Edits to a minibinder against the Fam-a protein of Plasmodium chabaudi

Target, Fam-a protein: MQSITFAFGSISNINSSNKKVKQQLSINTKESKQAKDVMAEALVFAYKYVQNTNDYKLYLKDDEGATLYFKRVNNTDIAKLELIIPNPDSYDGIINMLWNPNGEKNFDSSFIKGSFSRIYNKNLVIVQRRYKNSLGSGQIYYHALANKVEASKDKTIIVLTSSDMNDHDGATFKKYAYPIVEYVNPIVEYVNSFTPHIDSEDDIRNRHISKMYVNLVAFFIKKEVDSVKVTYISSIDYNASSYVSQYAVKNTTIKKILNIIKLRDIFKKE

Starting binder: DDDDDDDEDIREFITLVLEVAFPDEEVQEELRDVILEHFGNDIDKIMEFLRAILSLPPEERERIERRIKEASAKRKR

The predicted pose of the binder on its target:
């Protein structure tokens, strides 16, 4: 209610033109332009990992249109899920569920809550999401830039990449973050300069809640004649203790992908 | 396995990135054509080129935009 209106400050009594002026100013701010550049860089990597099939190993293929691959890059796994949902009318519903900060409550049992911590425009935000921590205790959370890119009326791309702006005040860098950092080195300053001032709730600062990092997450959502094709790419650093086995980390990633496959059942045409 | 869809995806990807980097649609189209002509579907080379553009300060992007417009005007003469 108050975040969008408050973010633009006091508005004079000029009605719809004042709203458009404030939206344009938000889009044209230095922070908004940096966010767009960061997300364009993330989109470049998302396309690379969708298009380049080299070194992907098949992990799972079912007979209902789900295929999961894994690829190892610089000591981290990149997962690629191809998912066919045989209901072309589900296109908007899938996008809305994936974009909604709380949409995961419908398919991820570890999900606790989400919110938009900053809104640059309707398609570009900083999102916070919290989960039960399966690799430790308590909760785990991330902050990420999220961009919804409407490539055409029949194709939407949702890209997420973490910002360290809230993190370099108290976060420890992990080795797993470096693949995306190296590839976006010209933009690392932009990501690190984002809004050191997104004050999360006091419990994040005061409760030692574990932080994870989205190196890259992308959903490529394409409406086809008889289906919606969802291609999901992820590289997630759970920031787990060095004593947590790599098997446990990979199993956590696999569980998240199995949750995404549930979209097929949620949006199934009767 | 669907090479034609890959070519359309690459063209789309280039366009989406160029829309962020350059406001002028004619520049976007000219540069996309140049990228496709020189790199084809070599995603790694296309990626490196687009990242180099994104790493430029705004004033350098404006200089590139001007050069592209000048080159396009000379070809149309």
């Amino acid at each position: 209610m108050q975040s969008i209106t408050f973010a633009f400050g006091s508005i004079s009594n000029i009605n719809s033109s004042n709203k458009k002026v404030k939206q344009q100013l938000s889009i044209n701010t230095k922070e908004s332009k940096q966010a767009k550049d960061v997300m364009a860089e993330a989109l470049v990597f998302a396309y690379k990992y969708v298009q380049n099939t080299n070194d992907y190993k098949l992990y799972l293929k079912d007979d209902e249109g789900a295929t999961l691959y894994f690829k190892r890059v610089n000591n981290t796994d990149i997962a690629k899920l191809e998912l066919i949902i045989p209901n072309p009318d589900s296109y908007d519903g899938i996008i809305n569920m994936l974009w909604n900060p709380n949409g995961e409550k419908n398919f991820d049992s570890s999900f606790i809550k989400g919110s938009f911590s900053r809104i640059y425009n309707k398609n570009l935000v900083i999102v916070q999401r919290r989960y039960k921590n399966s690799l430790g205790s308590g909760q785990i959370y991330y902050h990420a830039l999220a961009n919804k890119v409407e490539a055409s009326k029949d194709k939407t791309i949702i890209v997420l990449t973490s910002s360290d702006m809230n993190d370099h005040d108290g976060a420890t860098f992990k080795k797993y973050a470096y693949p995306i950092v190296e590839y976006v080195n010209p933009i690392v300053e932009y990501v690190n300069s984002f809004t050191p001032h997104i004050d999360s709730e006091d419990d994040i600062r005061n409760r030692h809640i574990s932080k994870m990092y989205v190196n890259l997450v992308a959903f490529f959502i394409k409406k086809e004649v008889d289906s919606v094709k969802v291609t999901y790419i992820s590289s997630i650093d759970y920031n787990a203790s060095s004593y947590v086995s790599q098997y446990a980390v990979k199993n956590t990633t696999i569980k998240k992908i199995l949750n995404i496959i549930k979209l097929r059942d949620i949006f199934k045409k009767e | 396995d669907d090479d034609d869809d890959d070519d359309e995806d690459i063209r789309e990807f280039i366009t989406l990135v160029l829309e962020v980097a350059f406001p002028d649609e004619e520049v976007q189209e000219e540069l996309r054509d140049v990228i496709l002509e020189h790199f084809g579907n070599d995603i790694d080379k296309i990626m490196e080129f687009l990242r180099a553009i994104l790493s430029l300060p705004p004033e350098e992007r404006e200089r590139i935009e001007r050069r592209i417009k000048e080159a396009s005007a000379k070809r149309k003469r």

All structures and effects on binding here were computed from modelled complexes, and none was measured.

1. With Leu16Ile+Arg51Val, the binder was predicted to hold the target less firmly than its parent, the starting design. In helix 1, Leu16 had rested against target Leu43, Val149 and Ala151, while Arg51 in helix 3 had lain along target Glu41, Val44 and Phe45, forming a salt bridge with Glu41. The binder adopted a different pose, with Ile16 against target Lys36 and Ala40 and Val51 against Lys48. Neither edit could be blamed individually.

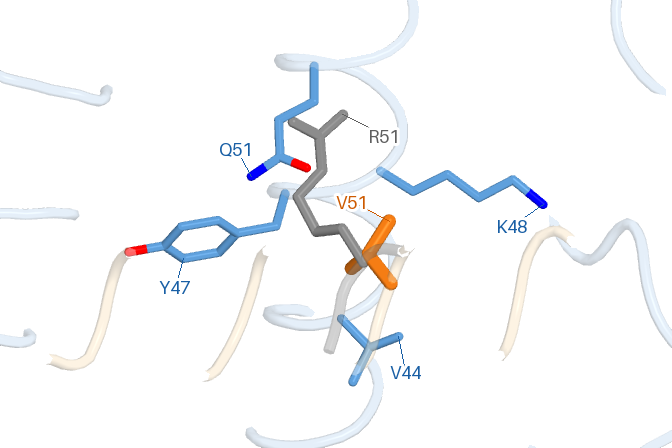
Arg51Val near target Val44, Tyr47 and Lys48, with the old binder overlaid on the new pose, the old side chain gray, the new one orange and target residues blue. These views use one predicted model apiece and draw its polar contacts as dashes; a bond that most other predictions lack is treated as absent in the text.

2. Against the target, the Met47Val+Leu54Ser form was predicted to perform far worse than the parent. Both positions lie in helix 3, where Met47 had covered target Val44, Phe45 and Lys48, and Leu54 had met Ala40 and Glu41. No reliable pose emerged, perhaps because the shorter side chains together offered too little hydrophobic surface.

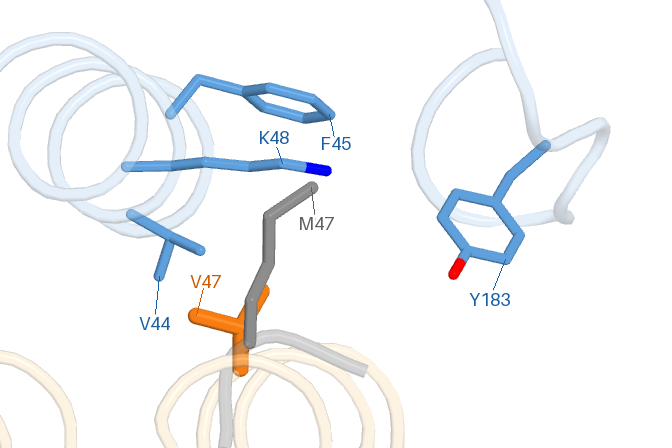
Met47Val with target Val44, Phe45 and Lys48.

3. Glu12Ile+Asp44Met gave modelled binding much like the parent's. Glu12 in helix 1 had made a hydrogen bond to target Tyr47, a salt bridge to Lys155 and contact with Ala151; isoleucine only grazed the latter two. In helix 3, Met44 leaned on target Lys48, which aspartate had held by charge. These salt bridges appeared dispensable, unless the new packing compensated.

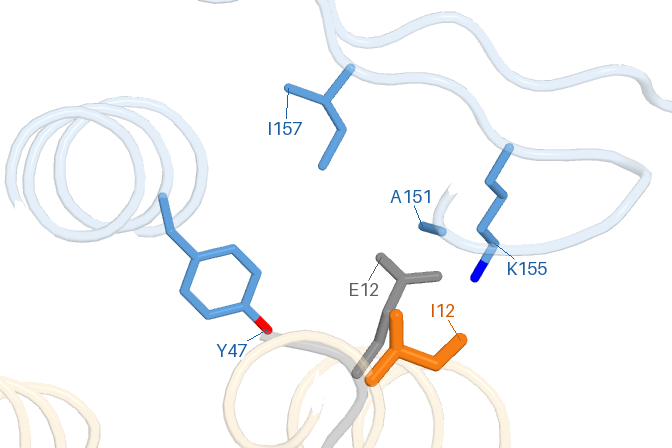
Glu12Ile with target Tyr47, Ala151 and Lys155.

4. The predicted outcome of Glu12Lys for engagement of the target was a loss. Lysine gave up the bonds to target Tyr47 and Lys155 and only brushed Ala151 and Ser152. As the pose shifted, target Leu43 met binder Phe13 instead of Leu16. Since a neutral residue had been tolerated in variant 3, the likely problem was a positive charge near target Lys155.

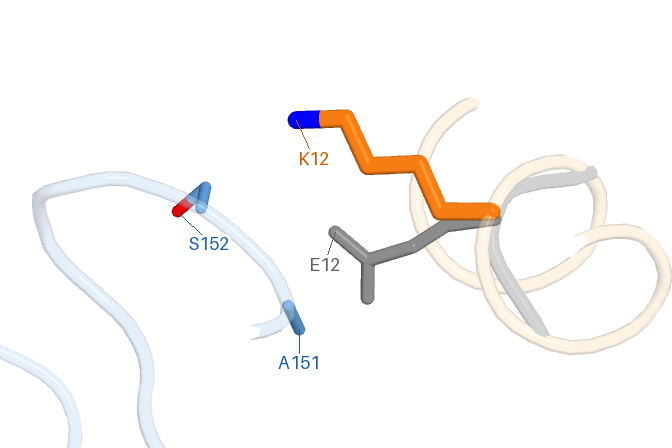
Glu12Lys near target Ala151 and Ser152, with the old binder overlaid on the new pose.

5. For this binder, Ser55Arg was predicted to help binding. Ser55 in helix 3 had no consistent contact with the target, whereas arginine reached target Glu41 and formed a salt bridge in a shifted pose. A long, positive side chain apparently put an idle position to use beside an acidic residue. This variant became the parent.

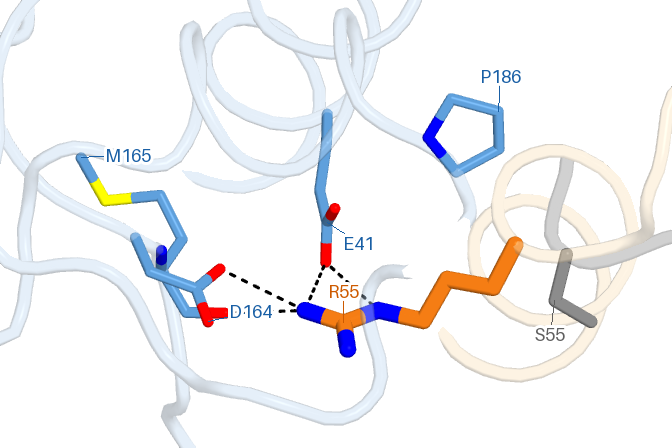
Ser55Arg with target Glu41, Asp164, Met165 and Pro186.

6. With Glu12Lys+Leu16Val, the modelled binder held the target far less firmly than the parent did. No dependable pose replaced the one in which Glu12 bonded to target Tyr47 and Lys155 and Leu16 met Leu43, Val149 and Ala151. Lysine had already been unfavorable alone; valine, which fits helices poorly, may have added to the cost.

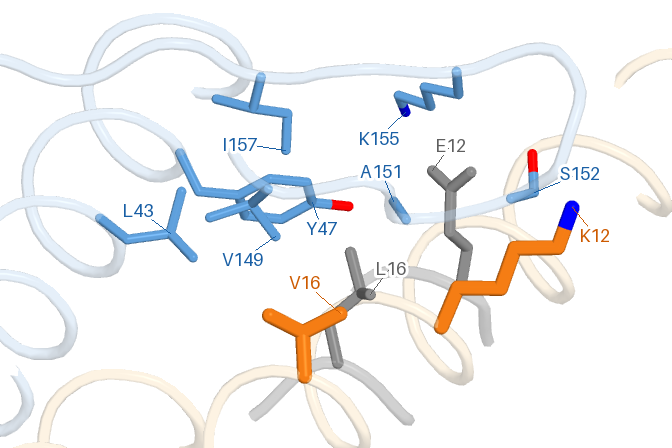
Glu12Lys+Leu16Val with target Leu43, Tyr47, Val149, Ala151 and Lys155.

7. The Arg61Gln form performed far worse than the parent in the prediction. Arg61 in helix 4 had formed a salt bridge with target Asp37, and glutamine found no lasting partner. Helix 1 also moved: Glu12 lost its hydrogen bond to target Tyr47, and Leu16 left Leu43. In this parent, the salt bridge seemed to steady the whole pose.

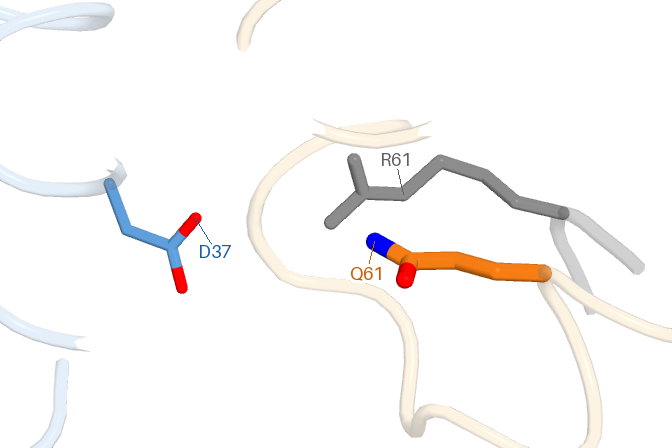
Arg61Gln with target Asp37.

8. Asp9Asn+Phe13Tyr was expected to bind about as tightly as the parent. In helix 1, Asn9 replaced the salt bridge to target Lys155 with a hydrogen bond. Tyr13 stayed against target Tyr47 but lost the contact phenylalanine had made with Val44. These conservative edits kept their main partners, which may explain the tolerance.

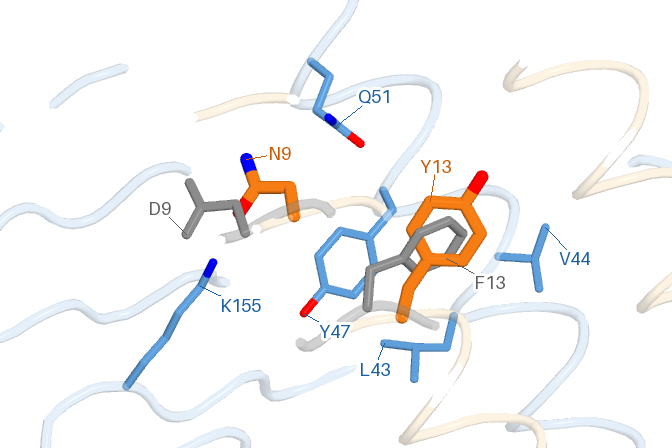
Asp9Asn+Phe13Tyr with target Val44, Tyr47 and Lys155.

9. For Val20Tyr, the computed outcome was a large loss of engagement. Val20 in helix 1 had sat against target Lys36 and Ala40; tyrosine met Met39 and Ala40 and hydrogen-bonded to Asn147. Meanwhile, binder Met47 lost target Phe45 and binder Leu54 lost Glu41. The ring was probably too bulky, making its own contacts at the expense of those from helix 3.

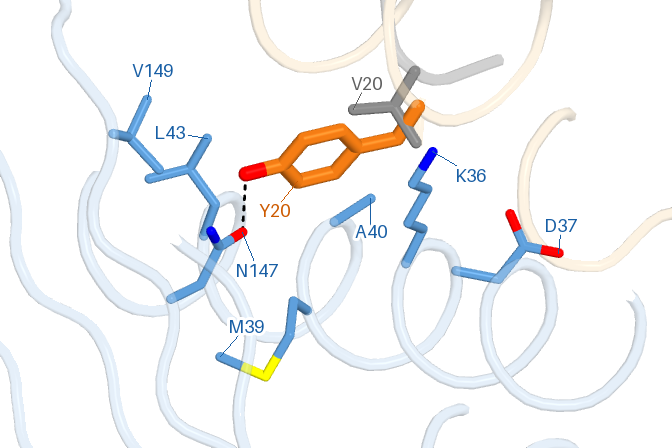
Val20Tyr with target Lys36, Met39, Ala40 and Asn147.

10. Glu12Asp+Arg51Leu was essentially binding-neutral in the model. Asp12 kept the salt bridge to target Lys155 but lost the hydrogen bond to Tyr47. Leu51 still lay against target Glu41, Val44 and Phe45, without arginine's salt bridge. Packing may therefore have mattered more than charge at position 51, especially with binder Arg55 available to Glu41. The parent was retained.

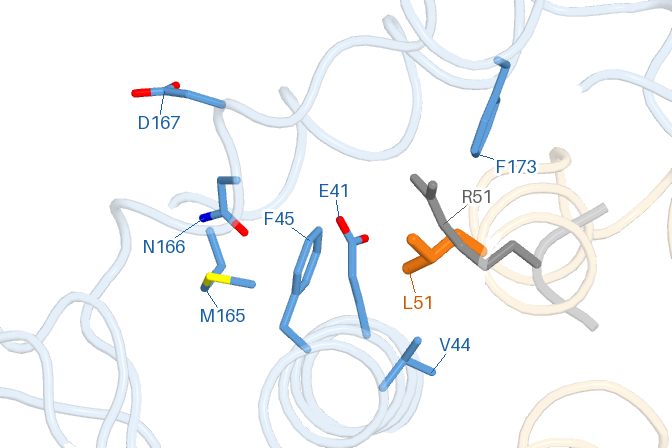
Arg51Leu with target Glu41, Val44 and Phe45.

11. With Lys74Arg, the binder was predicted to hold the target about as firmly as before. Neither side chain at this helix 4 position made regular contact with the target, and the charge was conserved, so the interface had little reason to respond.

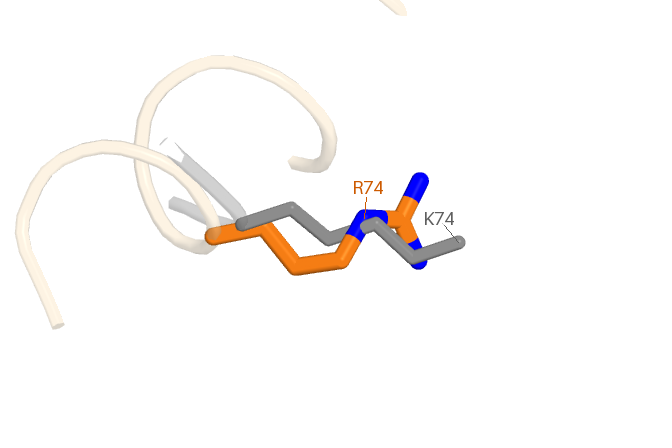
Lys74Arg, with the old binder overlaid on the new pose and no target residue close enough to be drawn.

12. The Glu12Lys+Arg61Gln form was computed to perform far worse than the parent. It removed the salt bridges to target Lys155 and Asp37 together, and no trustworthy pose was found. This agreed with the losses each edit had produced alone.

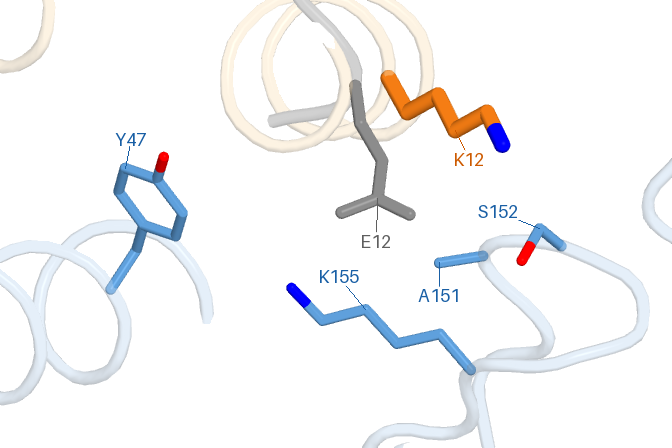
Glu12Lys with target Tyr47, Ala151, Ser152 and Lys155.

13. Met47Asp was predicted to bind the target more loosely than the parent. Of methionine's partners, target Val44, Phe45 and Lys48, aspartate kept only Val44, and it formed no salt bridge to the lysine. Binder Arg55 gained contact with target Ile187, but this did not make up the loss. Consistent with variant 2, the site seemed to need a long nonpolar side chain.

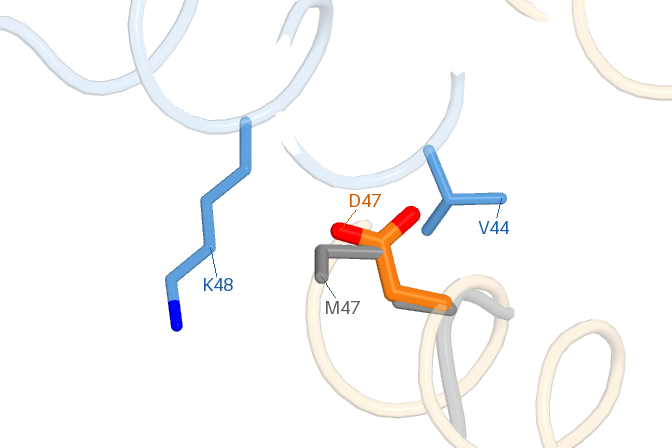
Met47Asp near target Val44 and Lys48, with the old binder overlaid on the new pose.

14. The modelled outcome of Leu16Asp was an improvement in engagement. Leucine had faced target Leu43, Val149 and Ala151; aspartate instead lay against Tyr47, hydrogen-bonded to it and formed a salt bridge with Lys155. Binder Glu12 and Asp9 gave up their respective bonds to those residues. In the shifted pose, binder Val17 reached target Leu43 and binder Val20 reached Met39 and Val149. The charge was probably accommodated because it found polar partners, which isoleucine and valine could not bond to, while neighbors covered the hydrophobic patch. This variant became the parent.

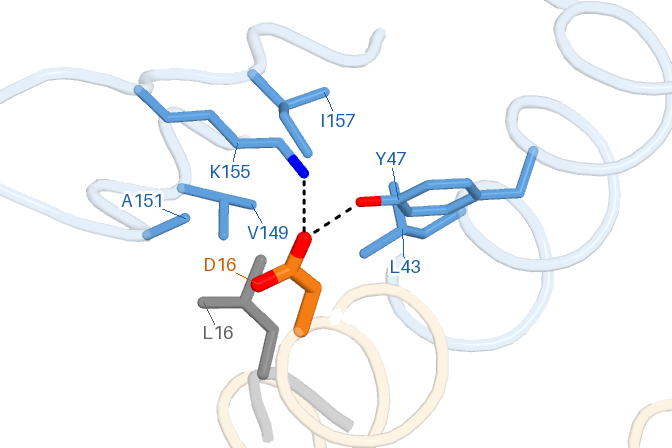
Leu16Asp with target Leu43, Tyr47, Val149 and Lys155.

15. For this binder, Glu19Met+Arg61Gln was expected to help binding. Glu19 in helix 1 had only skimmed target Glu150 and Ala151; methionine settled against Ala151 and removed a negative charge near Glu150. Gln61 hydrogen-bonded to target Lys33 and Asp37. The backbone of binder Ala21 also bonded to Lys33, and binder Arg51 gained a salt bridge to target Glu189. Unlike in variant 7, glutamine found partners, perhaps because Asp16 and Met19 had repositioned the binder. Neither edit was tested alone on this parent, and both were carried forward.

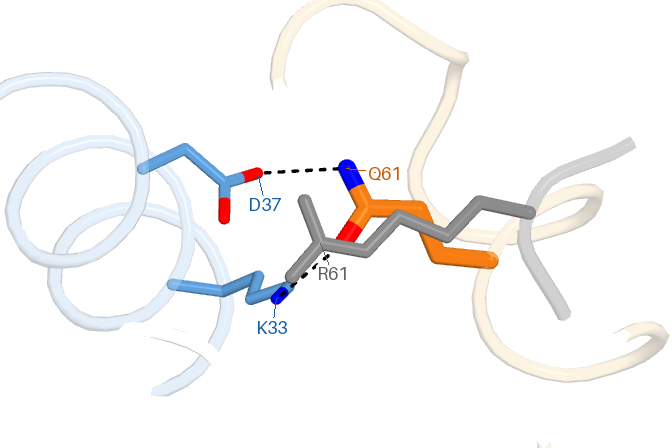
Arg61Gln with target Lys33 and Asp37.

16. With Ala21Glu, the binder's predicted hold on the target was far weaker than the parent's. Ala21 in helix 1 had bonded to target Lys33 through its backbone. Glutamate formed a salt bridge with that lysine but also came close to target Asp37. Binder Gln61 lost its bond to Asp37, Arg51 lost Glu189 and Val17 lost Ala40. Repulsion between the acids probably displaced the binder.

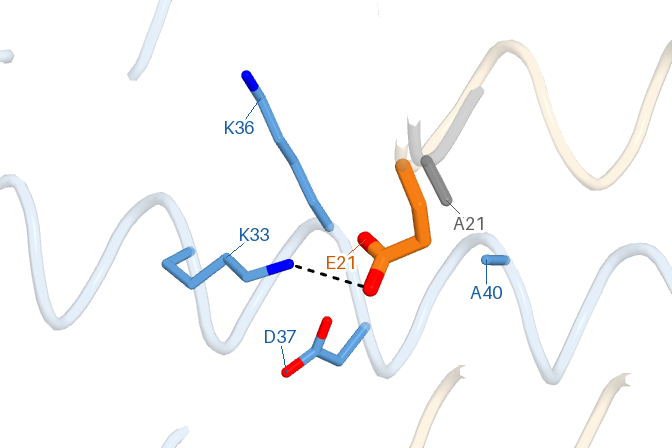
Ala21Glu near target Lys33, Lys36 and Asp37, with the old binder overlaid on the new pose.

The best design was variant 15, carrying Leu16Asp+Glu19Met+Ser55Arg+Arg61Gln. It was predicted to bind far better than the starting design, with a confidently modelled interface.

Final binder: DDDDDDDEDIREFITDVLMVAFPDEEVQEELRDVILEHFGNDIDKIMEFLRAILRLPPEEQERIERRIKEASAKRKR

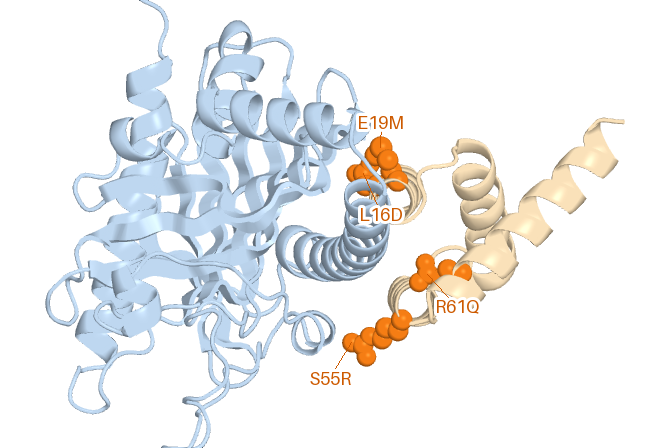
The whole final complex, with the target pale blue, the binder pale orange and side chains that differ from the start as orange spheres.

The predictions favored a binder that covered the target's helical face around Ala40, Leu43, Val44 and Phe45. Binder Phe13, Val17, Val20, Met47 and Leu54 supplied that packing, with a compact side chain preferred at 20 and a long nonpolar one at 47. Position 51 covered the same face as arginine, or as leucine in a paired edit, and Met19 extended the contact to target Ala151.

Around this core, the models favored matched polar groups. Binder Asp16 engaged target Tyr47 and Lys155, supported by Glu12 at Lys155, while binder Arg55 paired with target Glu41 and Glu189 and lay against Tyr190. Position 61 appeared to need a hydrogen-bond donor that reached target Asp37: arginine in the earlier designs, and glutamine only alongside Asp16 and Met19. The predictions argued against lysine at binder position 12, tyrosine at 20, acids at 21 or 47, and shortening 47 and 54 together.